Designing a minibinder against RimM

The chemical problem on RimM, a ribosome maturation factor, here from Myxococcota, is that nonpolar and charged groups share one surface. Its strands and loops present valine, proline and phenylalanine close to lysine, arginine and glutamate, so a binder has to cover the greasy parts without burying a charge that has no partner.

The target sequence, which may be one domain of the protein, is: MAPPAEGELVPVGVVSKPHGVKGEVRLHPFNADSPLWGKKQKKRLAEAFLAAPGEGPRPCVVTSARKGPKYVILTLEGVVGREAADALRGHELHIPREALPPLAEDEFYLLDLEGLALERDGERVGEVARVLEYPASVCLEVRFPDGVREIPILEPWVQGIDVEAGVIELGPWDDLPVRD

The 65-residue starting binder is: MKKRINIRLRYPEGETIDFVIEKVDGKWKLVSVTFEGFKNDDEIDEYRIVVEAIVRHFSDLLGLR

Folding the sequences together gives this model.
């Protein structure tokens, strides 16, 4: 087993400022849509860690997590009053990777998509160069042997995403224009 | 070819943050950020902390190693 210091801890959000005067903090999730912040997920925060910028994570105890529309309001053991909460600005919350909730079958983290191979009928046909967010859609910028295309993350073009395997299953793609 | 990623964060009251990151010397760096729909500079400063944290961890969050 890897040593605890080399255990797979993943950052899940950043403390931006105190919430109120009693020691609560605002945590901004890196993935606001994650079920991690739902009502029945407190167990997943049972082993938690805070890291100051440029420093390694140190254990902390999350005593409550209440999701709001823009951020999560955390209470942490030992953090009492506005000044103690303010000292946590910029600190990042980490949990073990194993504590992350499983994604729904059609969910993924946009940040996991760069570099994934695109396959059609088991054949590798391209690679994600970047994730593009437009007001009405999210697209992948994909490098193919013959050029770059924008592929909407919608059927029929994207038929499956398997981040663990590193593969995106494409439908018909060659009718999409090459951008250069 | 430069590797740049454009990211938009949307918030419930219509606020948006658009930012661009670029890989320079093996590390992702913030190229530009635009805040829209925020009330004042204090609120923007709060969310700048968020953007900086995303950029700091970007390679880890994407699984690029």
């Amino acid at each position: 087993m890897a040593p605890p210091a080399e255990g797979e801890l993943v950052p899940v959000g950043v403390v931006s400022k105190p919430h109120g005067v009693k020691g609560e903090v605002r945590l901004h999730p890196f993935n606001a849509d994650s079920p991690l912040w739902g009502k029945k997920q407190k167990k997943r925060l049972a082993e938690a860690f805070l890291a100051a910028p440029g420093e390694g994570p140190r254990p902390c105890v999350v005593t409550s997590a209440r999701k709001g529309p823009k951020y999560v309001i955390l209470t942490l053991e030992g953090v009492v009053g506005r000044e103690a909460a303010d000292a946590l600005r910029g600190h990042e919350l980490h949990i073990p990777r194993e504590a992350l909730p499983p994604l729904a079958e059609d969910e993924f983290y946009l940040l996991d998509l760069e570099g994934l191979a695109l396959e059609r009928d088991g054949e590798r046909v391209g690679e994600v160069a970047r994730v593009l967010e437009y007001p009405a859609s999210v697209c992948l910028e994909v490098r193919f042997p013959d050029g770059v295309r924008e592929i909407p993350i919608l059927e029929p073009w994207v038929q499956g995403i398997d981040v663990e395997a590193g593969v995106i299953e494409l439908g018909p793609w060659d009718d999409l224009p090459v951008r250069d | 070819m430069k590797k740049r990623i454009n990211i938009r964060l949307r918030y419930p009251e219509g606020e948006t943050i658009d930012f661009v990151i670029e890989k320079v010397d093996g590390k992702w760096k913030l190229v530009s950020v635009t805040f829209e729909g925020f009330k004042n500079d204090d609120e923007i400063d709060e969310y700048r902390i968020v953007v900086e944290a995303i950029v700091r961890h970007f390679s880890d969050l994407l699984g690029l190693r």

All structures and binding outcomes here are computational estimates, and none has been measured.

The starting binder lays its helix across the target's strands. Its Tyr47, Val50, Ala53 and Ile54 cover the target's Val14, His28 and Phe30, while its Glu13, Glu15 and Glu43 pair with the target's Lys70. Each round mutates the best design so far and is judged against it.

Round 1. Consider lysine 2 to proline, glutamate 36 to threonine, leucine 62 to isoleucine and glycine 63 to tryptophan. Predicted affinity rises, and all four mutations are carried forward. Positions 2 and 36 have no steady target contact before or after. At the end of the helix, Gly63 had none either, but Trp63 lies against the target's Leu110 and Val138. The pose shifts, and residue 62 trades the target's Leu111 and Glu114 for Leu103, Glu107 and Tyr109. An indole covering aliphatic surface is a plausible source of the gain, though this round cannot separate the mutations.

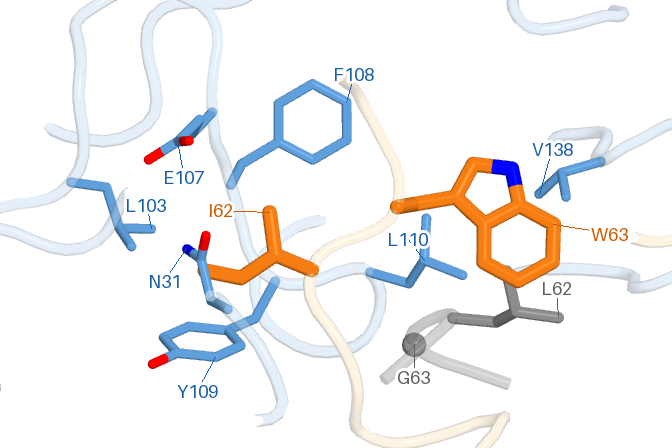
Leucine 62 to isoleucine and glycine 63 to tryptophan near target Tyr109, Leu110 and Val138, with the old binder laid onto the new pose, old side chains gray, new ones orange and target residues blue. Dashes in these pictures mark polar contacts in a single prediction; some don't hold up in repeat predictions, and the text doesn't count them.

Round 2. The variant with glutamate 43 to lysine, tyrosine 47 to tryptophan, isoleucine 49 to serine and aspartate 60 to alanine is predicted to be strongly affinity-reducing, and is dropped. It has no reliable pose, so we can only reason from what was there. On the target, Lys70 paired with Glu43, His28 lay against Tyr47, Ser16 and Arg89 met Ile49, and Tyr109 just grazed Asp60. Putting lysine opposite lysine is an obvious suspect, but any of these helix mutations could contribute.

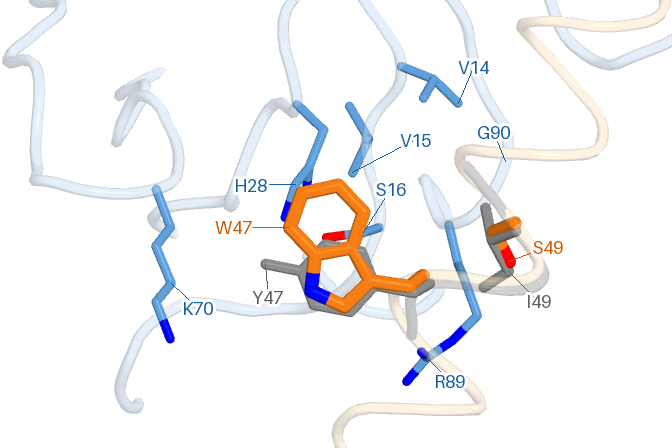
Tyrosine 47 to tryptophan and isoleucine 49 to serine, with target Ser16, His28, Lys70 and Arg89.

Round 3. For isoleucine 49 to serine, serine 59 to alanine, isoleucine 62 to methionine and leucine 64 to glycine, the computed result is a large loss of binding, and the set is discarded. Again the binder cannot be placed with confidence. Ile49 and Ile62 had made real packing contacts, whereas Ser59 and Leu64 only brushed the target. Serine offers less nonpolar surface than isoleucine, and glycine may loosen the helix end. The Ser49 mutation is shared with round 2, but neither round isolates it.

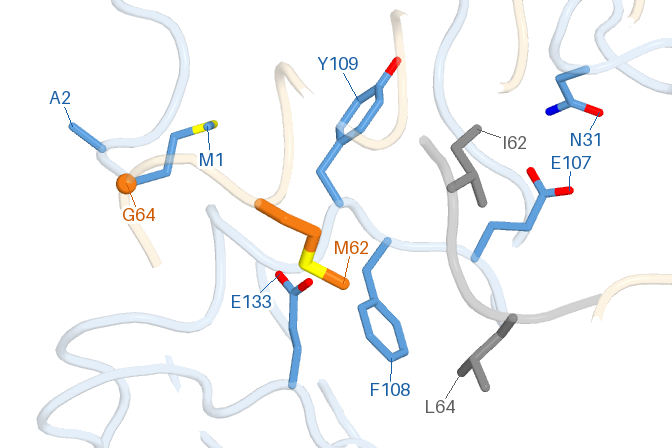
Isoleucine 62 to methionine and leucine 64 to glycine, laid onto the earlier pose near target Glu107, Phe108 and Tyr109.

Round 4. Consider tyrosine 47 to arginine alone. Predicted affinity is lowered, and the tyrosine stays. Its ring rested against the target's His28, and the arginine variant finds no dependable pose. Probably a flexible cation is a poor substitute for that ring contact, particularly with the target's Lys70 nearby.

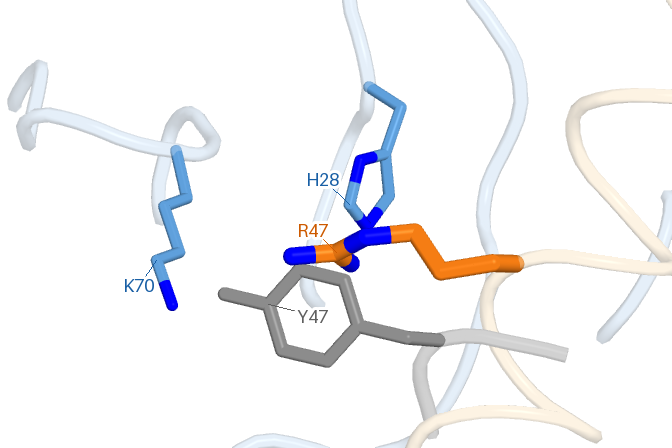
Tyrosine 47 to arginine, with target His28 and Lys70.

Round 5. Leucine 9 to arginine is predicted to enhance affinity, and is kept. Leu9, on the binder's first strand, made no lasting contact, while the longer arginine just reaches the target's Pro29 and Phe30. A guanidinium could find polar partners along that loop, but so light a touch hardly explains the gain.

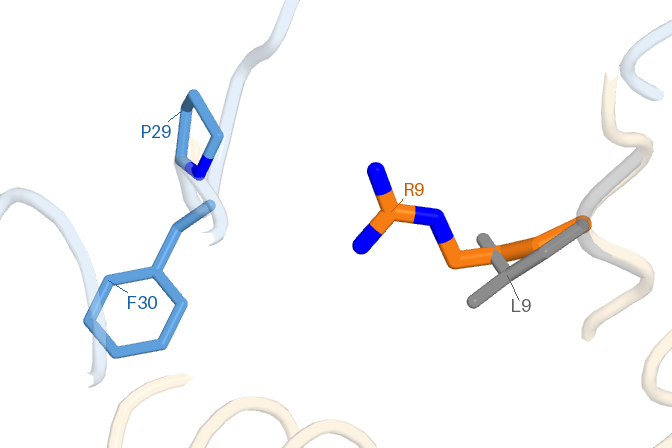
Leucine 9 to arginine beside target Pro29 and Phe30, with the old binder laid onto the new pose.

Round 6. With methionine 1 to serine, glutamate 46 to glutamine, phenylalanine 58 to tyrosine and aspartate 60 to valine, the modelled result is a gain in binding, and this becomes the best design so far. Binder positions 1 and 58 remain out of steady contact. Gln46 keeps its packing against the target's Ser16 and Lys17, but gives up the glutamate's salt bridge to Arg26 and hydrogen bonds to Ser16 and His28. Val60 settles on the target's Pro11, a sensible nonpolar match, where aspartate had only grazed Tyr109.

The pose also moves. The binder's Arg9 now hydrogen-bonds to the backbone of target Pro29, its Asp42 pairs with Lys17, and its Arg56 meets Pro53, while its His57 leaves Phe30. The credit belongs to the set as a whole.

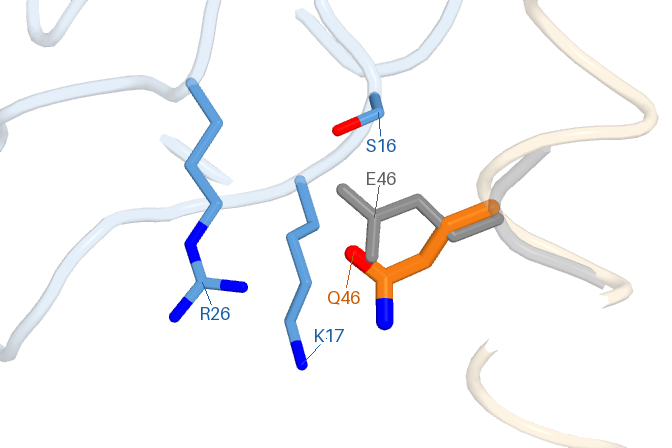
Glutamate 46 to glutamine near target Ser16, Lys17 and Arg26, with the old binder laid onto the new pose.

Round 7. Consider proline 2 to lysine, histidine 57 to arginine, isoleucine 62 to leucine and tryptophan 63 to valine. Predicted affinity falls sharply, and none is retained. No trustworthy pose emerges. In the best design so far, Trp63 sits among the target's Ala2, Pro3, Pro4, Leu110, Leu111 and Val131, with its backbone hydrogen-bonded to those of the leucines. Valine could hardly fill that space. But His57's hydrogen bond to target Glu92 and Ile62's contact with target Glu133 are also at stake, so the blame cannot be assigned.

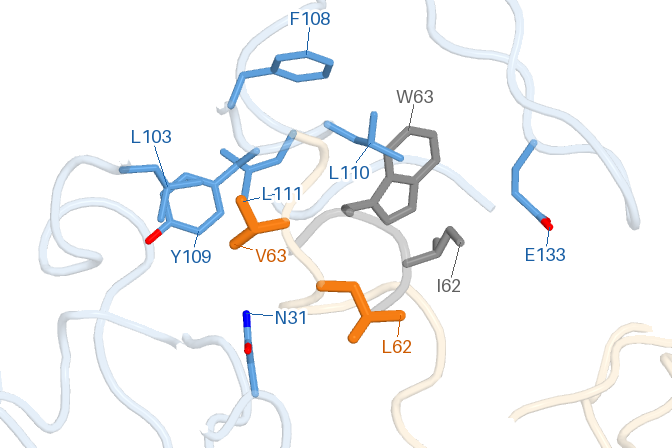
Tryptophan 63 to valine and isoleucine 62 to leucine, laid onto the earlier pose near target Leu110, Leu111 and Glu133.

Round 8. Tryptophan 63 to glutamate is computed to be strongly affinity-reducing, and is rejected. The glutamate holds none of the indole's contacts and makes no steady ones of its own. As the pose shifts, the binder's Ser59 leaves target Met1 and its Val60 leaves target Pro11. A carboxylate is costly to bury among prolines and leucines, and the tryptophan seems to have been holding its neighbors in place too.

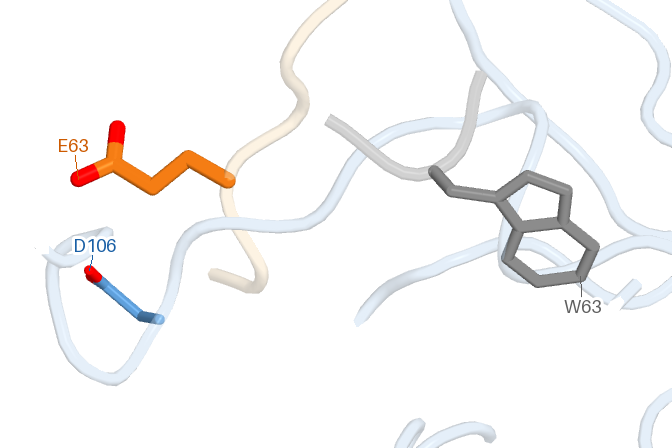
Tryptophan 63 to glutamate with target Asp106, the old binder laid onto the new pose.

Round 9. For arginine 56 to glutamine, serine 59 to alanine, isoleucine 62 to valine and leucine 64 to glycine, the prediction is a large loss of binding, so these are left behind. Gln56 loses the salt bridge to target Glu92 and the contact with Pro53. Gly64 gives up the target's Val10 and Leu111 and only skims Asp106. In the shifted pose, Ala59 makes a backbone hydrogen bond to target Leu111, and Val62 moves from target Glu133 to Asn31, Leu103, Glu107 and Tyr109. These new contacts apparently cannot replace an ion pair and a leucine's packing, though the individual costs are unknown.

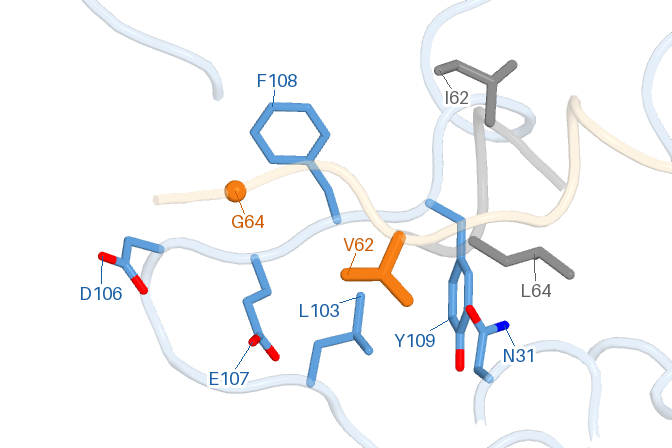
Isoleucine 62 to valine and leucine 64 to glycine near target Asn31, Asp106 and Tyr109, with the old binder laid onto the new pose.

Round 10. Consider tryptophan 63 to phenylalanine. Predicted affinity is lowered, and tryptophan is retained. The phenyl ring does find nonpolar company in the target's Phe108, Leu110, Val138 and Ile153, but it abandons the N-terminal Ala2, Pro3 and Pro4. The binder shifts, and its Leu64 comes off target Val10. Aromatic character alone seems insufficient, perhaps because the smaller ring cannot bridge the same surfaces.

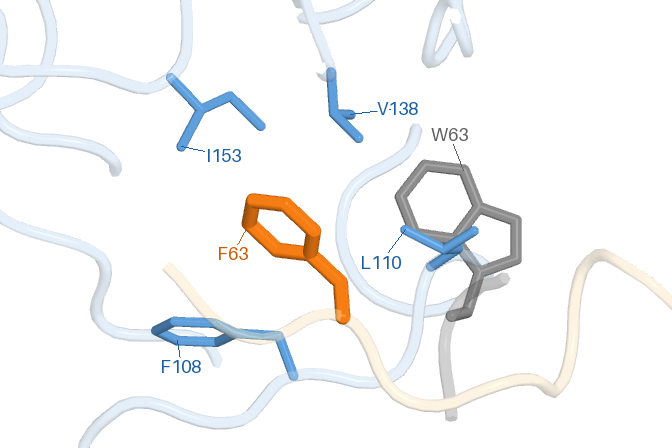
Tryptophan 63 to phenylalanine among target Phe108, Leu110, Val138 and Ile153, with the old binder laid onto the new pose.

Round 11. Serine 59 to phenylalanine is expected to reduce affinity greatly, and is not kept. Both side chains touch the target's Met1, so the ring gains no new partner, and the binder's Arg56 loses target Pro53. Crowding late in the helix is possible, but the contacts do not account for a loss this large.

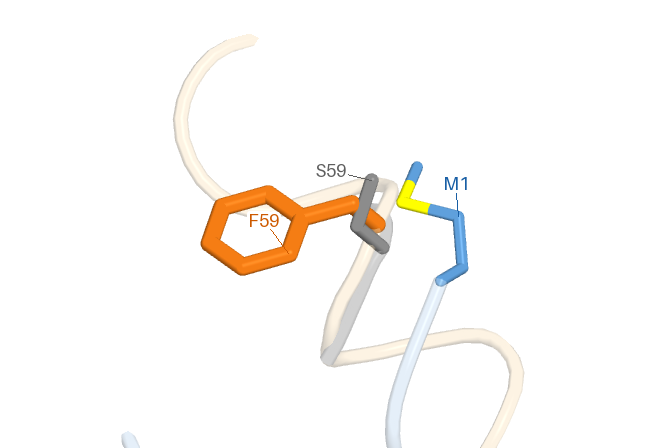
Serine 59 to phenylalanine beside target Met1.

Round 12. For histidine 57 to asparagine, the computed result is a gain in binding, and the mutation is carried forward. Asparagine preserves the contact with target Pro11 and the hydrogen bond to Glu92, without histidine's packing against that glutamate. The binder's Ile49 also lets go of target Arg89. A compact amide may supply the hydrogen bond more comfortably in mid-interface, although no added contact explains the improvement.

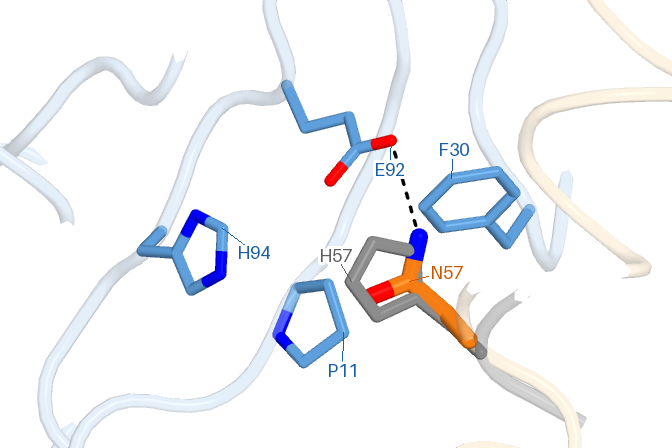
Histidine 57 to asparagine, with target Pro11, Phe30, Glu92 and His94.

Round 13. Consider tryptophan 63 to glutamine. Predicted affinity drops, and the mutation is set aside. By now the tryptophan also packs against the target's Met1 and hydrogen-bonds to its backbone. Glutamine merely grazes target Pro3 and Pro4, the pose changes, and the binder's Gln46 loses its packing on target Ser16. An amide can donate a hydrogen bond but lacks a broad nonpolar face. Taken with glutamate and phenylalanine, this suggests that the indole's size and shape matter.

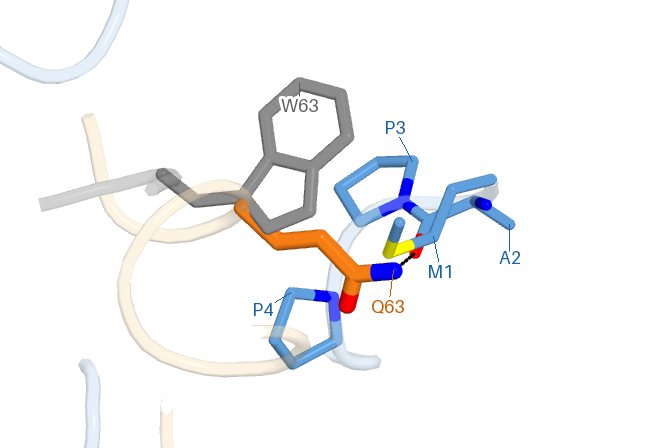
Tryptophan 63 to glutamine near target Met1, Ala2, Pro3 and Pro4, with the old binder laid onto the new pose.

Round 14. Leucine 64 to tyrosine is modelled as affinity-reducing, so leucine stays. The tyrosine leaves the target's Val10 and Leu111 to pack against and hydrogen-bond with Glu107. In the altered pose, the binder's Gln46 swaps its hydrogen bond to target Arg26 for bonds to Ser16 and His28, its Arg9 loses the Pro29 backbone, and its Trp63 loses Pro3. The new polar contacts seem a poor trade for the aliphatic fit.

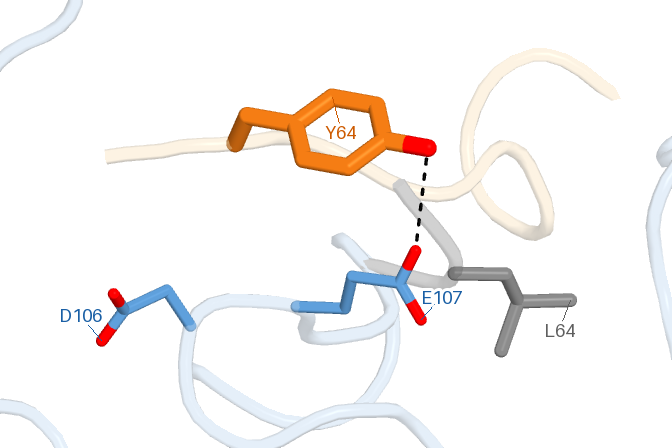
Leucine 64 to tyrosine near target Asp106 and Glu107, with the old binder laid onto the new pose.

Round 15. For leucine 61 to tryptophan, the predicted result is a large loss of binding, and the variant is dropped. The indole keeps leucine's contact with target Phe30 and adds Val10 and Pro11. However, the binder moves, and despite some new packing nearby, its Trp63 comes off target Pro3 and Pro4 and its Arg56 off Pro53. The extra bulk probably displaces the helix from a better seat.

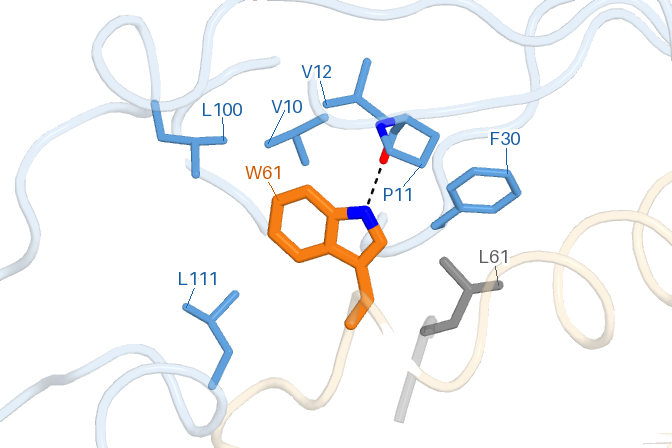
Leucine 61 to tryptophan among target Val10, Pro11, Phe30 and Leu111.

The best design overall is the one from round 12, which also carries the mutations of rounds 1, 5 and 6. It is predicted to bind far better than the starting design, with a confidently modelled interface.

Its sequence is: SPKRINIRRRYPEGETIDFVIEKVDGKWKLVSVTFTGFKNDDEIDQYRIVVEAIVRNYSVLIWLR

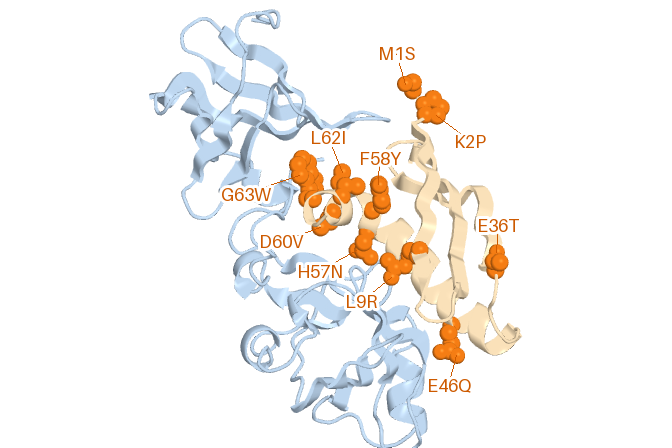
The whole final complex, with the target pale blue, the binder pale orange and side chains that differ from the start as orange spheres.

The predictions favor a helix anchored at its end by Trp63, spanning the target's N-terminus, Leu110, Leu111 and Val131. Beside it they favor moderate aliphatic side chains: Leu61 on target Phe30, Leu64 on Val10 and Leu111, and Val60 on Pro11, the last introduced only in combination. Toward the middle, they prefer small Ser59, an asparagine at 57 to hydrogen-bond with target Glu92, tyrosine at 47 against target His28, and arginine at 9 to reach the target's Pro29 and Phe30 backbone.

The best model also keeps binder Val50, Ala53 and Ile54 over the target's Val14 and Phe30, Arg56 paired with target Glu92, and acidic residues facing target Lys17 and Lys70, though none of these was tested alone. What the predictions disfavor is a smaller or polar replacement for Trp63, arginine at 47, and bulky aromatics at 59, 61 or 64, even when they add contacts.